# Nanobody mutations at the surface of a Syntrophales amidase

The target was an N-acetylmuramoyl-L-alanine amidase from Syntrophales, from a family of enzymes that cleave bacterial cell wall peptidoglycan.

Target sequence: MFPSWQKCTVVFFWVLTLCFAGTAGYAQTARHVVVIDAAHGGDDAGVLGVDGAAEKDVTLAVALALQKELSTGGGLEVLLTRNTDRTLSLEERKKFIQKASPALVLSLHANAGFGKIATGFELYYPGFAKARAANKAAPAAGTPDNRHLNDTVKLARLVQKNLDSLFPRQGRGLREAGIPLAEGLAAPVLVMEMGFLTNADGKKKLTSGKTQAEIAAALAKSIRGFF

Starting nanobody: QVQLQESGGGLVQAGGSLRLSCAASGSISSNDVMGWYRQAPGKQREFVAISTDVGTLYAGSVKGRFTISRDNAKNTVYLQMNSLEPEDTAVYYCNVRKNFQSYWGQGTQVTVSA

The two are predicted to dock like this:
Amino acid sequence: MFPSWQKCTVVFFWVLTLCFAGTAGYAQTARHVVVIDAAHGGDDAGVLGVDGAAEKDVTLAVALALQKELSTGGGLEVLLTRNTDRTLSLEERKKFIQKASPALVLSLHANAGFGKIATGFELYYPGFAKARAANKAAPAAGTPDNRHLNDTVKLARLVQKNLDSLFPRQGRGLREAGIPLAEGLAAPVLVMEMGFLTNADGKKKLTSGKTQAEIAAALAKSIRGFF
Amino acid sequence: QVQLQESGGGLVQAGGSLRLSCAASGSISSNDVMGWYRQAPGKQREFVAISTDVGTLYAGSVKGRFTISRDNAKNTVYLQMNSLEPEDTAVYYCNVRKNFQSYWGQGTQVTVSA
């Protein structure tokens, strides 16, 4: 009935494979690895909101949505530190990232805080202030610590821009912090606090599937613009 | 890093009180979030109370029966548990959130008999 159909399909696939062999060589050599770190998980719920909304569930939901957004188009391999609700130590996350050798790492968090100012998103880059002071000149390309800082700041500016479009006047800035995940890693690491789970409005937004998808889309645009 | 040691658990009759303590070693600042969680057998660990530099938050199930407090000079957080109910039976864990990481104690058993 369709034995010739199967043969034609195989031949057609072979011709397309040959046509893509020349272009696939360029695409494969340009592939970039991105790690998305869904913070907490399993026994570590992270921050809990007033109704028991858990940071671990929000970070996982946004990470999965972000991986889906980035699965379209080419040039990226997107790896998650976890894709299920499971316990994952800091050391296990670091080993995963080291093995992946990514071009960048985005670590997703949600914050705790109260009062009028406990709203909005925050971005953090690792505390390289001592290393920057030791490097008196502007950061040189190819210097490992300076290159990672430059790449982290580049990603942060894109994220800030695209999240400011999504959440006008909700950006709380880009800040230096101690980031244990980044210690001893040869990769740029950006931490995002997506909002405050201990704030009723923040909790409502962060637990909304629509808002999670909108954050993921903005982050995907930022990551694509980085490359 | 941060190490946490809970104490003050035990057996108490319903309606009774206990005070849990959690001593932290390592560097803890007033900006770090300290809190209490609990885990009953066969259940996931759940939120009880947190203390931040600007306030406290409680799980609805402990509705003014529990009070979290902190002594920054002693690097210690407390949980005063009043009007205890059998449903409060769990292992109680101290938690510190510092620099985007969670640090957990080993837990202290609280058992509330009918």

The site included target V47 and L48, the loop around F114, acidic E55 and E193, and a hydrophobic patch around Y124, I179 and V191. Numbering is sequential along each chain, with no antibody scheme. All structures and binding outcomes here were computed, not measured. Mutations are always in the binder, and each mutant was compared with the working design, the best one up to that point.

## 1. S30D, D53G, N99E

The S30D/D53G/N99E mutant was predicted to bind more avidly than the start and became the working design. In CDR3, E99 lay against target G178 and P180 just as the asparagine had. Positions 30 (CDR1) and 53 (CDR2) made no lasting contact before or after, so the contacts did not explain the gain.

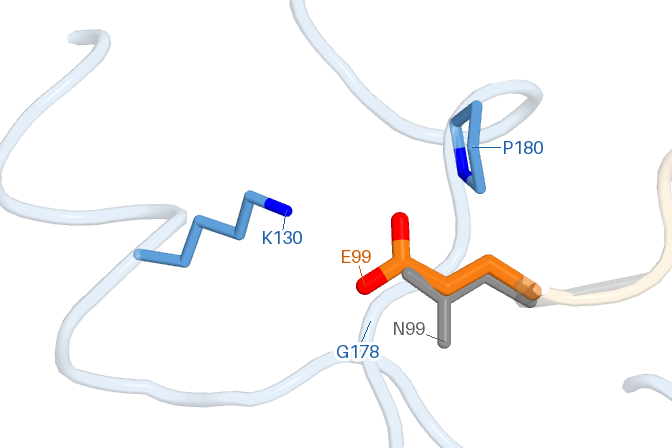
N99E near target K130, G178 and P180, with the old side chain gray, the new one orange and target residues blue. Dashes in these pictures mark polar contacts in a single prediction; the text goes by what most predictions agree on, which may be fewer bonds.

## 2. N31I, R97K

With N31I and R97K, the binder was expected to grip worse, and both were dropped. Position 31 in CDR1 stayed off the target. In CDR3, K97 kept arginine's salt bridge to target E55 and hydrogen bond to the A110 backbone, but lost V47, N111 and E193. Lysine can bridge fewer partners, which may have mattered in this pose.

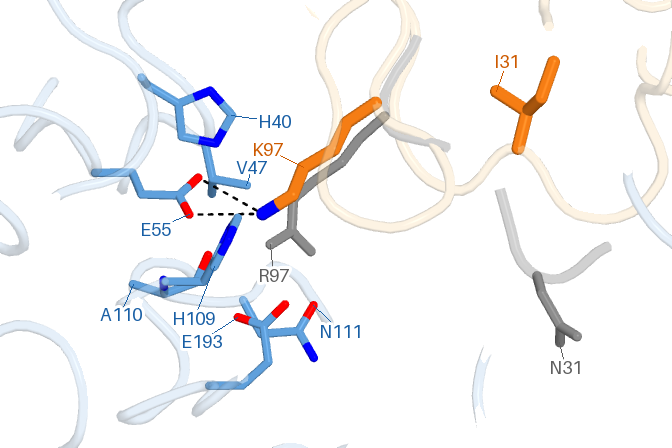
R97K and N31I, with target V47, E55, A110, N111 and E193.

## 3. V33Q, T52N

For V33Q with T52N, the call was much stronger predicted binding, and both were kept. The old side chains had rested on target A112 and F114, respectively. In a shifted pose, Q33 (CDR1) hydrogen-bonded to the target backbone at G46 and L48 and packed against V47, while N52 (CDR2) also bonded to the L48 backbone. Amides suit exposed backbone, a plausible source of the gain.

Binder N31 also reached target F114, and framework R45 formed a salt bridge with target D43. Binder Y37, V54 and R97 let go of target L48, F114 and N111, respectively.

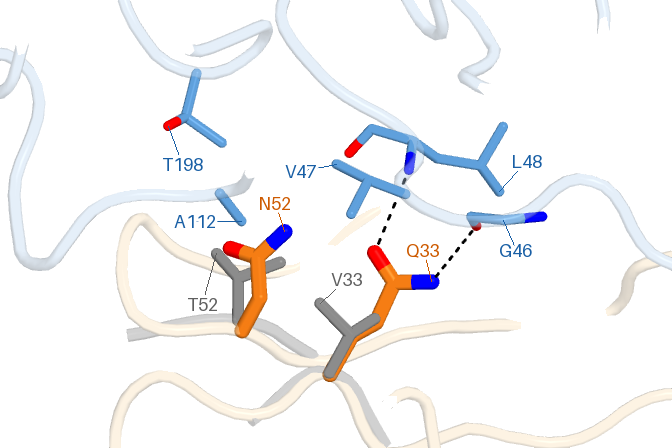
V33Q and T52N near target G46, V47, L48 and A112, with the old binder laid onto the new pose.

## 4. N31I, G53D

Modelled with the target, the N31I/G53D variant looked far weaker and was discarded. Binder N31 had touched target F114, and G53 had made a backbone-to-backbone hydrogen bond with target G115. Neither replacement held a contact, the pose moved, and binder Q33 lost its backbone bonds.

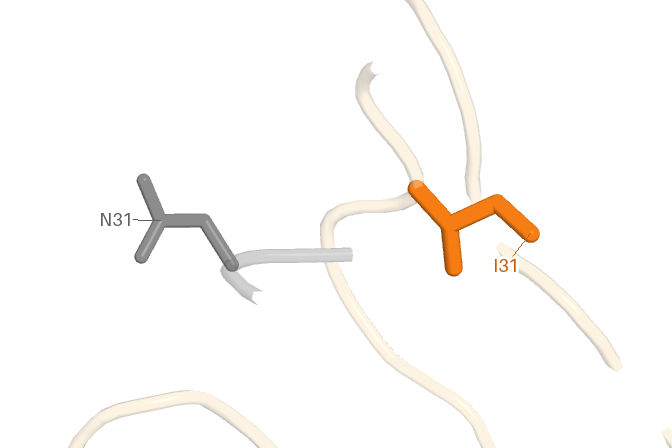
N31I, with the old binder laid onto the new pose and no target residue close enough to draw.

## 5. G53S, F100Y

The G53S/F100Y mutant was predicted to bind far less avidly and was set aside. S53 hydrogen-bonded to the target backbone at G113 and G115, but its neighbor V54 lost target G115 and K116. In CDR3, Y100 kept most of phenylalanine's packing and added bonds to target H109 and G178, while losing E193. Burying a hydroxyl or crowding CDR2 could each have outweighed the new bonds.

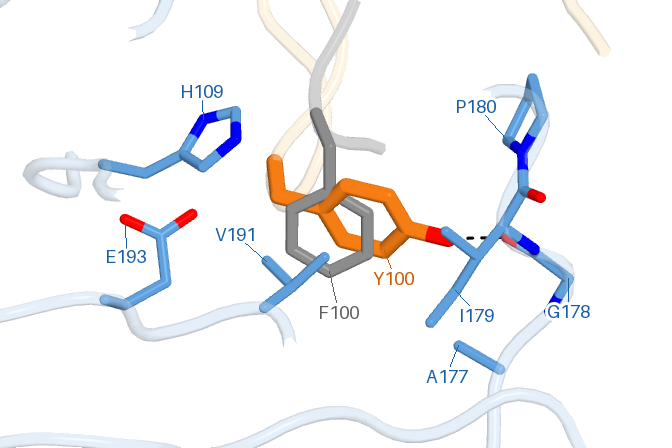
F100Y among target H109, A177, G178, I179, V191 and E193.

## 6. S102E, Y103L

With S102E and Y103L in CDR3, the predicted grip was far worse, so neither stayed. Binder S102 had hydrogen-bonded to target H40 and D44, whereas Y103 only grazed P180. The mutant had no reliable pose, but a longer, acidic side chain beside target D44 was a reasonable suspect.

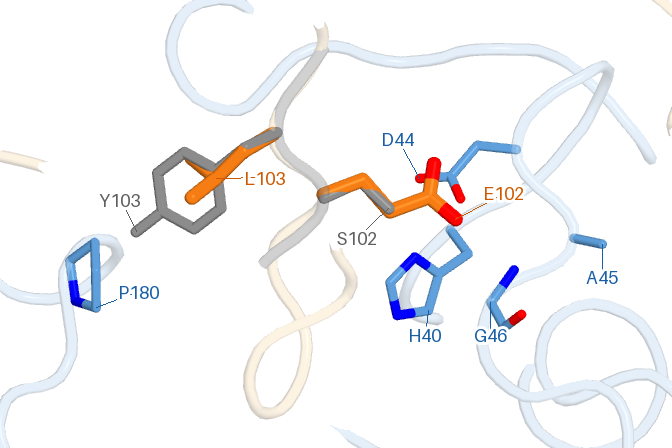
S102E and Y103L laid onto the working design's pose, near target H40, D44 and P180.

## 7. F100L, S102D

The call on F100L with S102D was far weaker predicted binding, and the pair was rejected. No dependable complex emerged. Leucine may have underfilled the space binder F100 occupied among target Y124, I179 and V191, while aspartate again brought negative charge toward target D44.

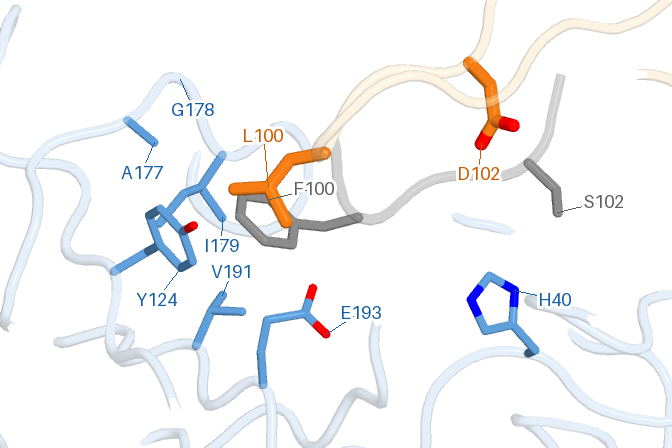
F100L and S102D, with target H40, Y124, I179, V191 and E193.

## 8. V54G, R97K

The V54G/R97K variant seemed a stronger binder in the model and became the working design. Binder V54 had leaned on target G115, K116 and T198; glycine instead made a backbone-to-backbone bond with G113, and binder N52 gained target A112. K97 kept arginine's contacts with target G46 and E55 and added H40 and V47.

Unlike in mutant 2, the arginine being replaced no longer bonded to target N111 or E193, so there was perhaps less to lose.

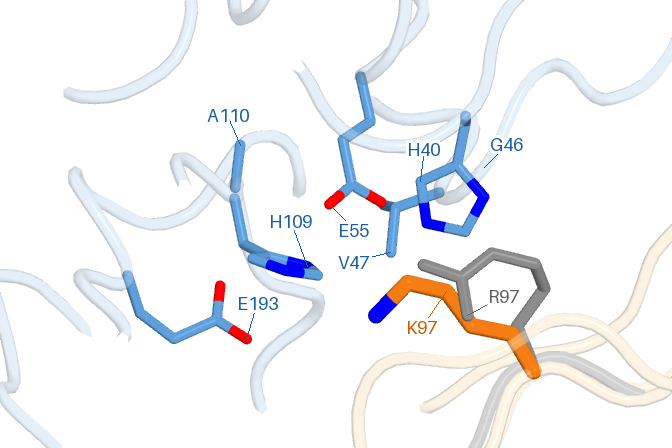
R97K near target H40, G46, V47 and E55.

## 9. N31I, G54V

The N31I/G54V mutant was expected to bind far less avidly and was dropped. I31 gave up target F114, and V54 traded the G113 backbone bond for packing on K116 and T198. Binder N52 and L57 also lost target A112 and L48. Valine may have held CDR2 away, though N31I could have shared the blame.

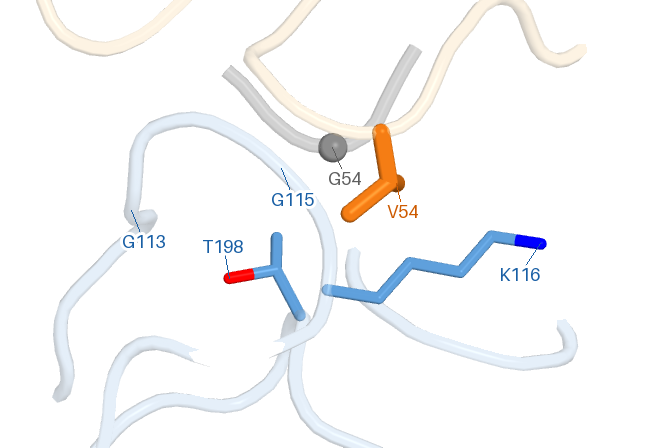
G54V beside target G113, G115, K116 and T198.

## 10. L57I, K97Y

With L57I and K97Y, the modelled grip was about the same, so the working design stood. In CDR2, I57 only brushed target L48, where leucine had packed. Y97 exchanged the salt bridge to target E55 for hydrogen bonds to H40 and H109, still touching V47. A positive charge at 97 was apparently not essential.

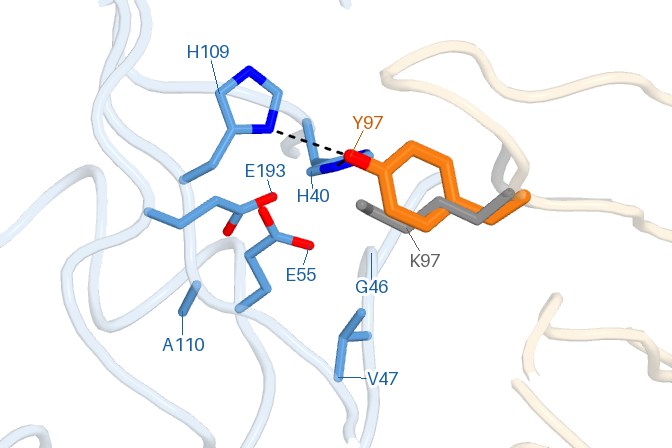
K97Y among target H40, V47, E55 and H109.

## 11. G53L, L57R

For G53L with L57R, predicted binding fell sharply, and neither was kept. L53 touched target G113 but forfeited the G115 backbone bond, and R57 moved from target L48 to G49. Binder N31 and Q33 lost packing too. Bulk at 53 and charge beside a hydrophobic residue were both plausible costs.

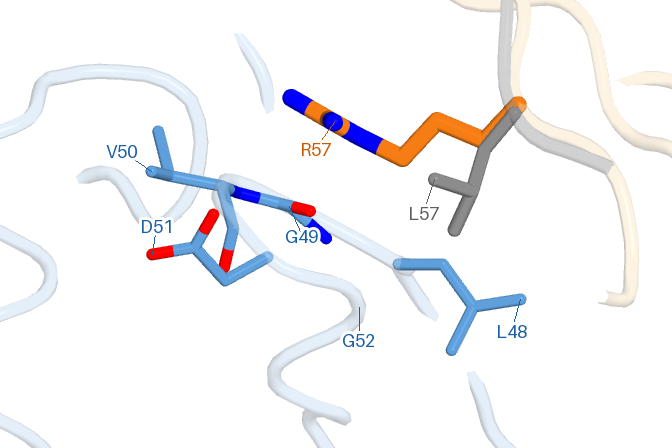
L57R near target L48, G49 and G52.

## 12. N31G, G54K, K97Y

In the model, the N31G/G54K/K97Y variant appeared far weaker and was discarded. G31 left target F114, K54 settled against it in place of the G113 bond, and Y97 reached target H40 and H109 but not E55. The pose shifted and binder Q33 lost its backbone bonds. Since mutant 10 had tolerated Y97, positions 31 and 54 were likelier causes.

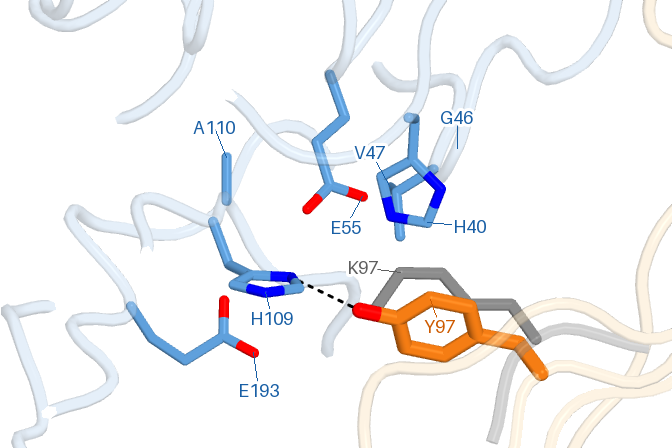
K97Y with target H40, V47, E55 and H109.

## 13. K97H, E99F, S102H

The K97H/E99F/S102H mutant was predicted to bind far less avidly and went no further. It could not be placed with confidence. Binder E99 had been only marginally in contact, so disturbing K97's salt bridge to target E55 or S102's bonds to target H40 and D44 seemed more likely to matter.

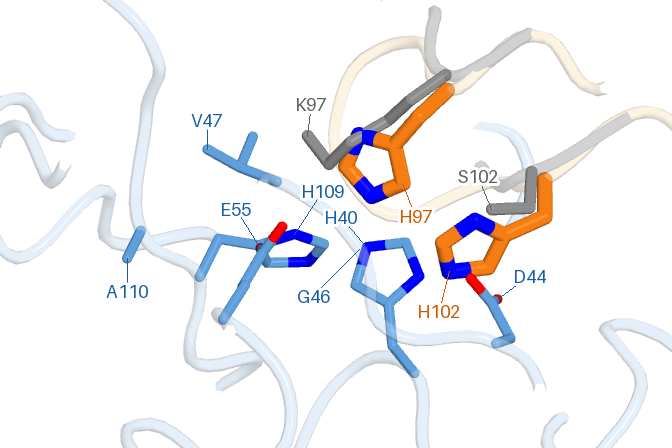
K97H and S102H laid onto the working design's pose, near target H40, D44 and E55.

## 14. I50F, G54N

With I50F and G54N in CDR2, the binder was expected to grip far worse, and both were dropped. F50 packed on target L48 as isoleucine had. N54 bonded to the target backbone at G113, G115 and K116, yet binder N52 lost target L48 and A112, and G53 lost G115. The new bonds seemed to come at the expense of the loop's overall fit.

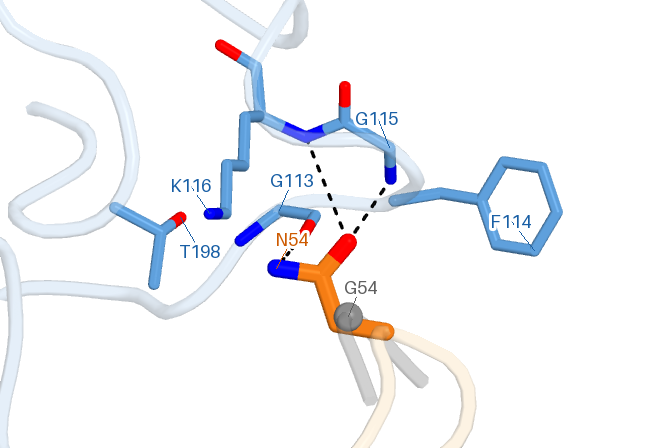
G54N beside target G113, F114, G115 and K116, with the old binder laid onto the new pose.

## 15. Q33L, K97Q

The computed call on Q33L with K97Q was much weaker binding, so they were rejected. Leucine's side chain cannot hydrogen-bond, and L33 left the target backbone at G46 and L48 for A112 and F114. Q97 kept only target G46. The pose shifted, probably because both anchors had loosened.

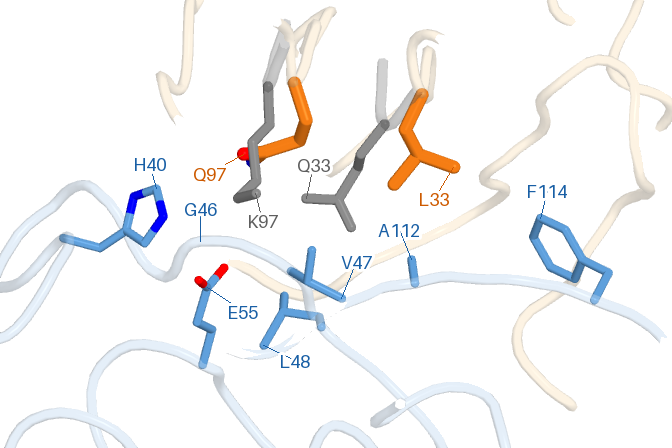
K97Q and Q33L, with target G46, L48, E55, A112 and F114.

## 16. G53T, S102R, Y103L

The G53T/S102R/Y103L variant modelled as a far weaker binder and was set aside. It had no convincing pose to inspect. Arginine at 102 might have complemented target D44, so size may have mattered there as well as charge, although losing binder G53 or Y103 could also have explained the result.

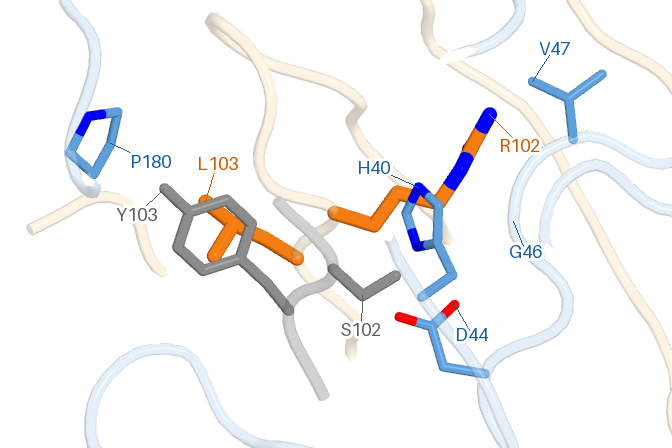
S102R and Y103L near target H40, D44 and P180.

## 17. N52Q, F100M, S102E

The N52Q/F100M/S102E mutant was predicted to bind far less avidly and was not kept. Its placement was too uncertain to read contacts. It lengthened the amide that had bonded to target L48, removed the ring from the hydrophobic patch and put an acid near target D44; any of these could have hurt.

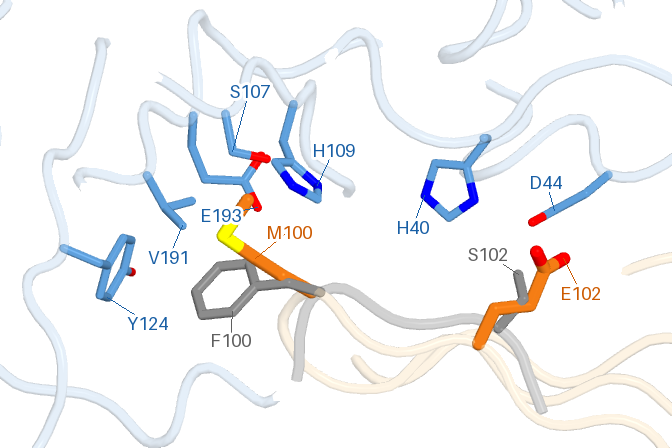
F100M and S102E laid onto the working design's pose, near target H40, D44, Y124 and V191.

## The best design and what the target wants

Mutant 8 was best overall, carrying S30D, V33Q, T52N, D53G, V54G, R97K and N99E. Its modelled interface was confident, and its predicted binding far exceeded the start's.

Final sequence: QVQLQESGGGLVQAGGSLRLSCAASGSISDNDQMGWYRQAPGKQREFVAISNGGGTLYAGSVKGRFTISRDNAKNTVYLQMNSLEPEDTAVYYCNVKKEFQSYWGQGTQVTVSA

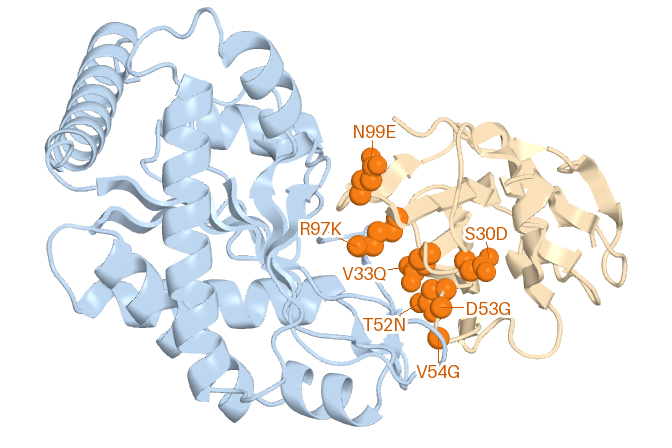
The whole final complex, with the target pale blue, the binder pale orange and side chains that differ from the start as orange spheres.

No mutation was tested alone, so these preferences are inferences. The predictions favored amides at binder 33 and 52 to bond with the target backbone at G46 and L48, and glycines at 53 and 54 to lie close against target G113 and G115. They also favored keeping binder N31 on target F114, binder F47, I50 and L57 around target L48, and binder R45 near target D43.

In CDR3, they favored phenylalanine at 100 for the hydrophobic patch and a small serine at 102 for target H40 and D44. Position 97 accepted lysine paired with target E55, or tyrosine bonded to the target's histidines.

The changes to avoid were side chains at 53 or 54, even ones that added hydrogen bonds, and replacements for F100 or S102. Every mutant that put such a change into the working design was predicted to bind far worse.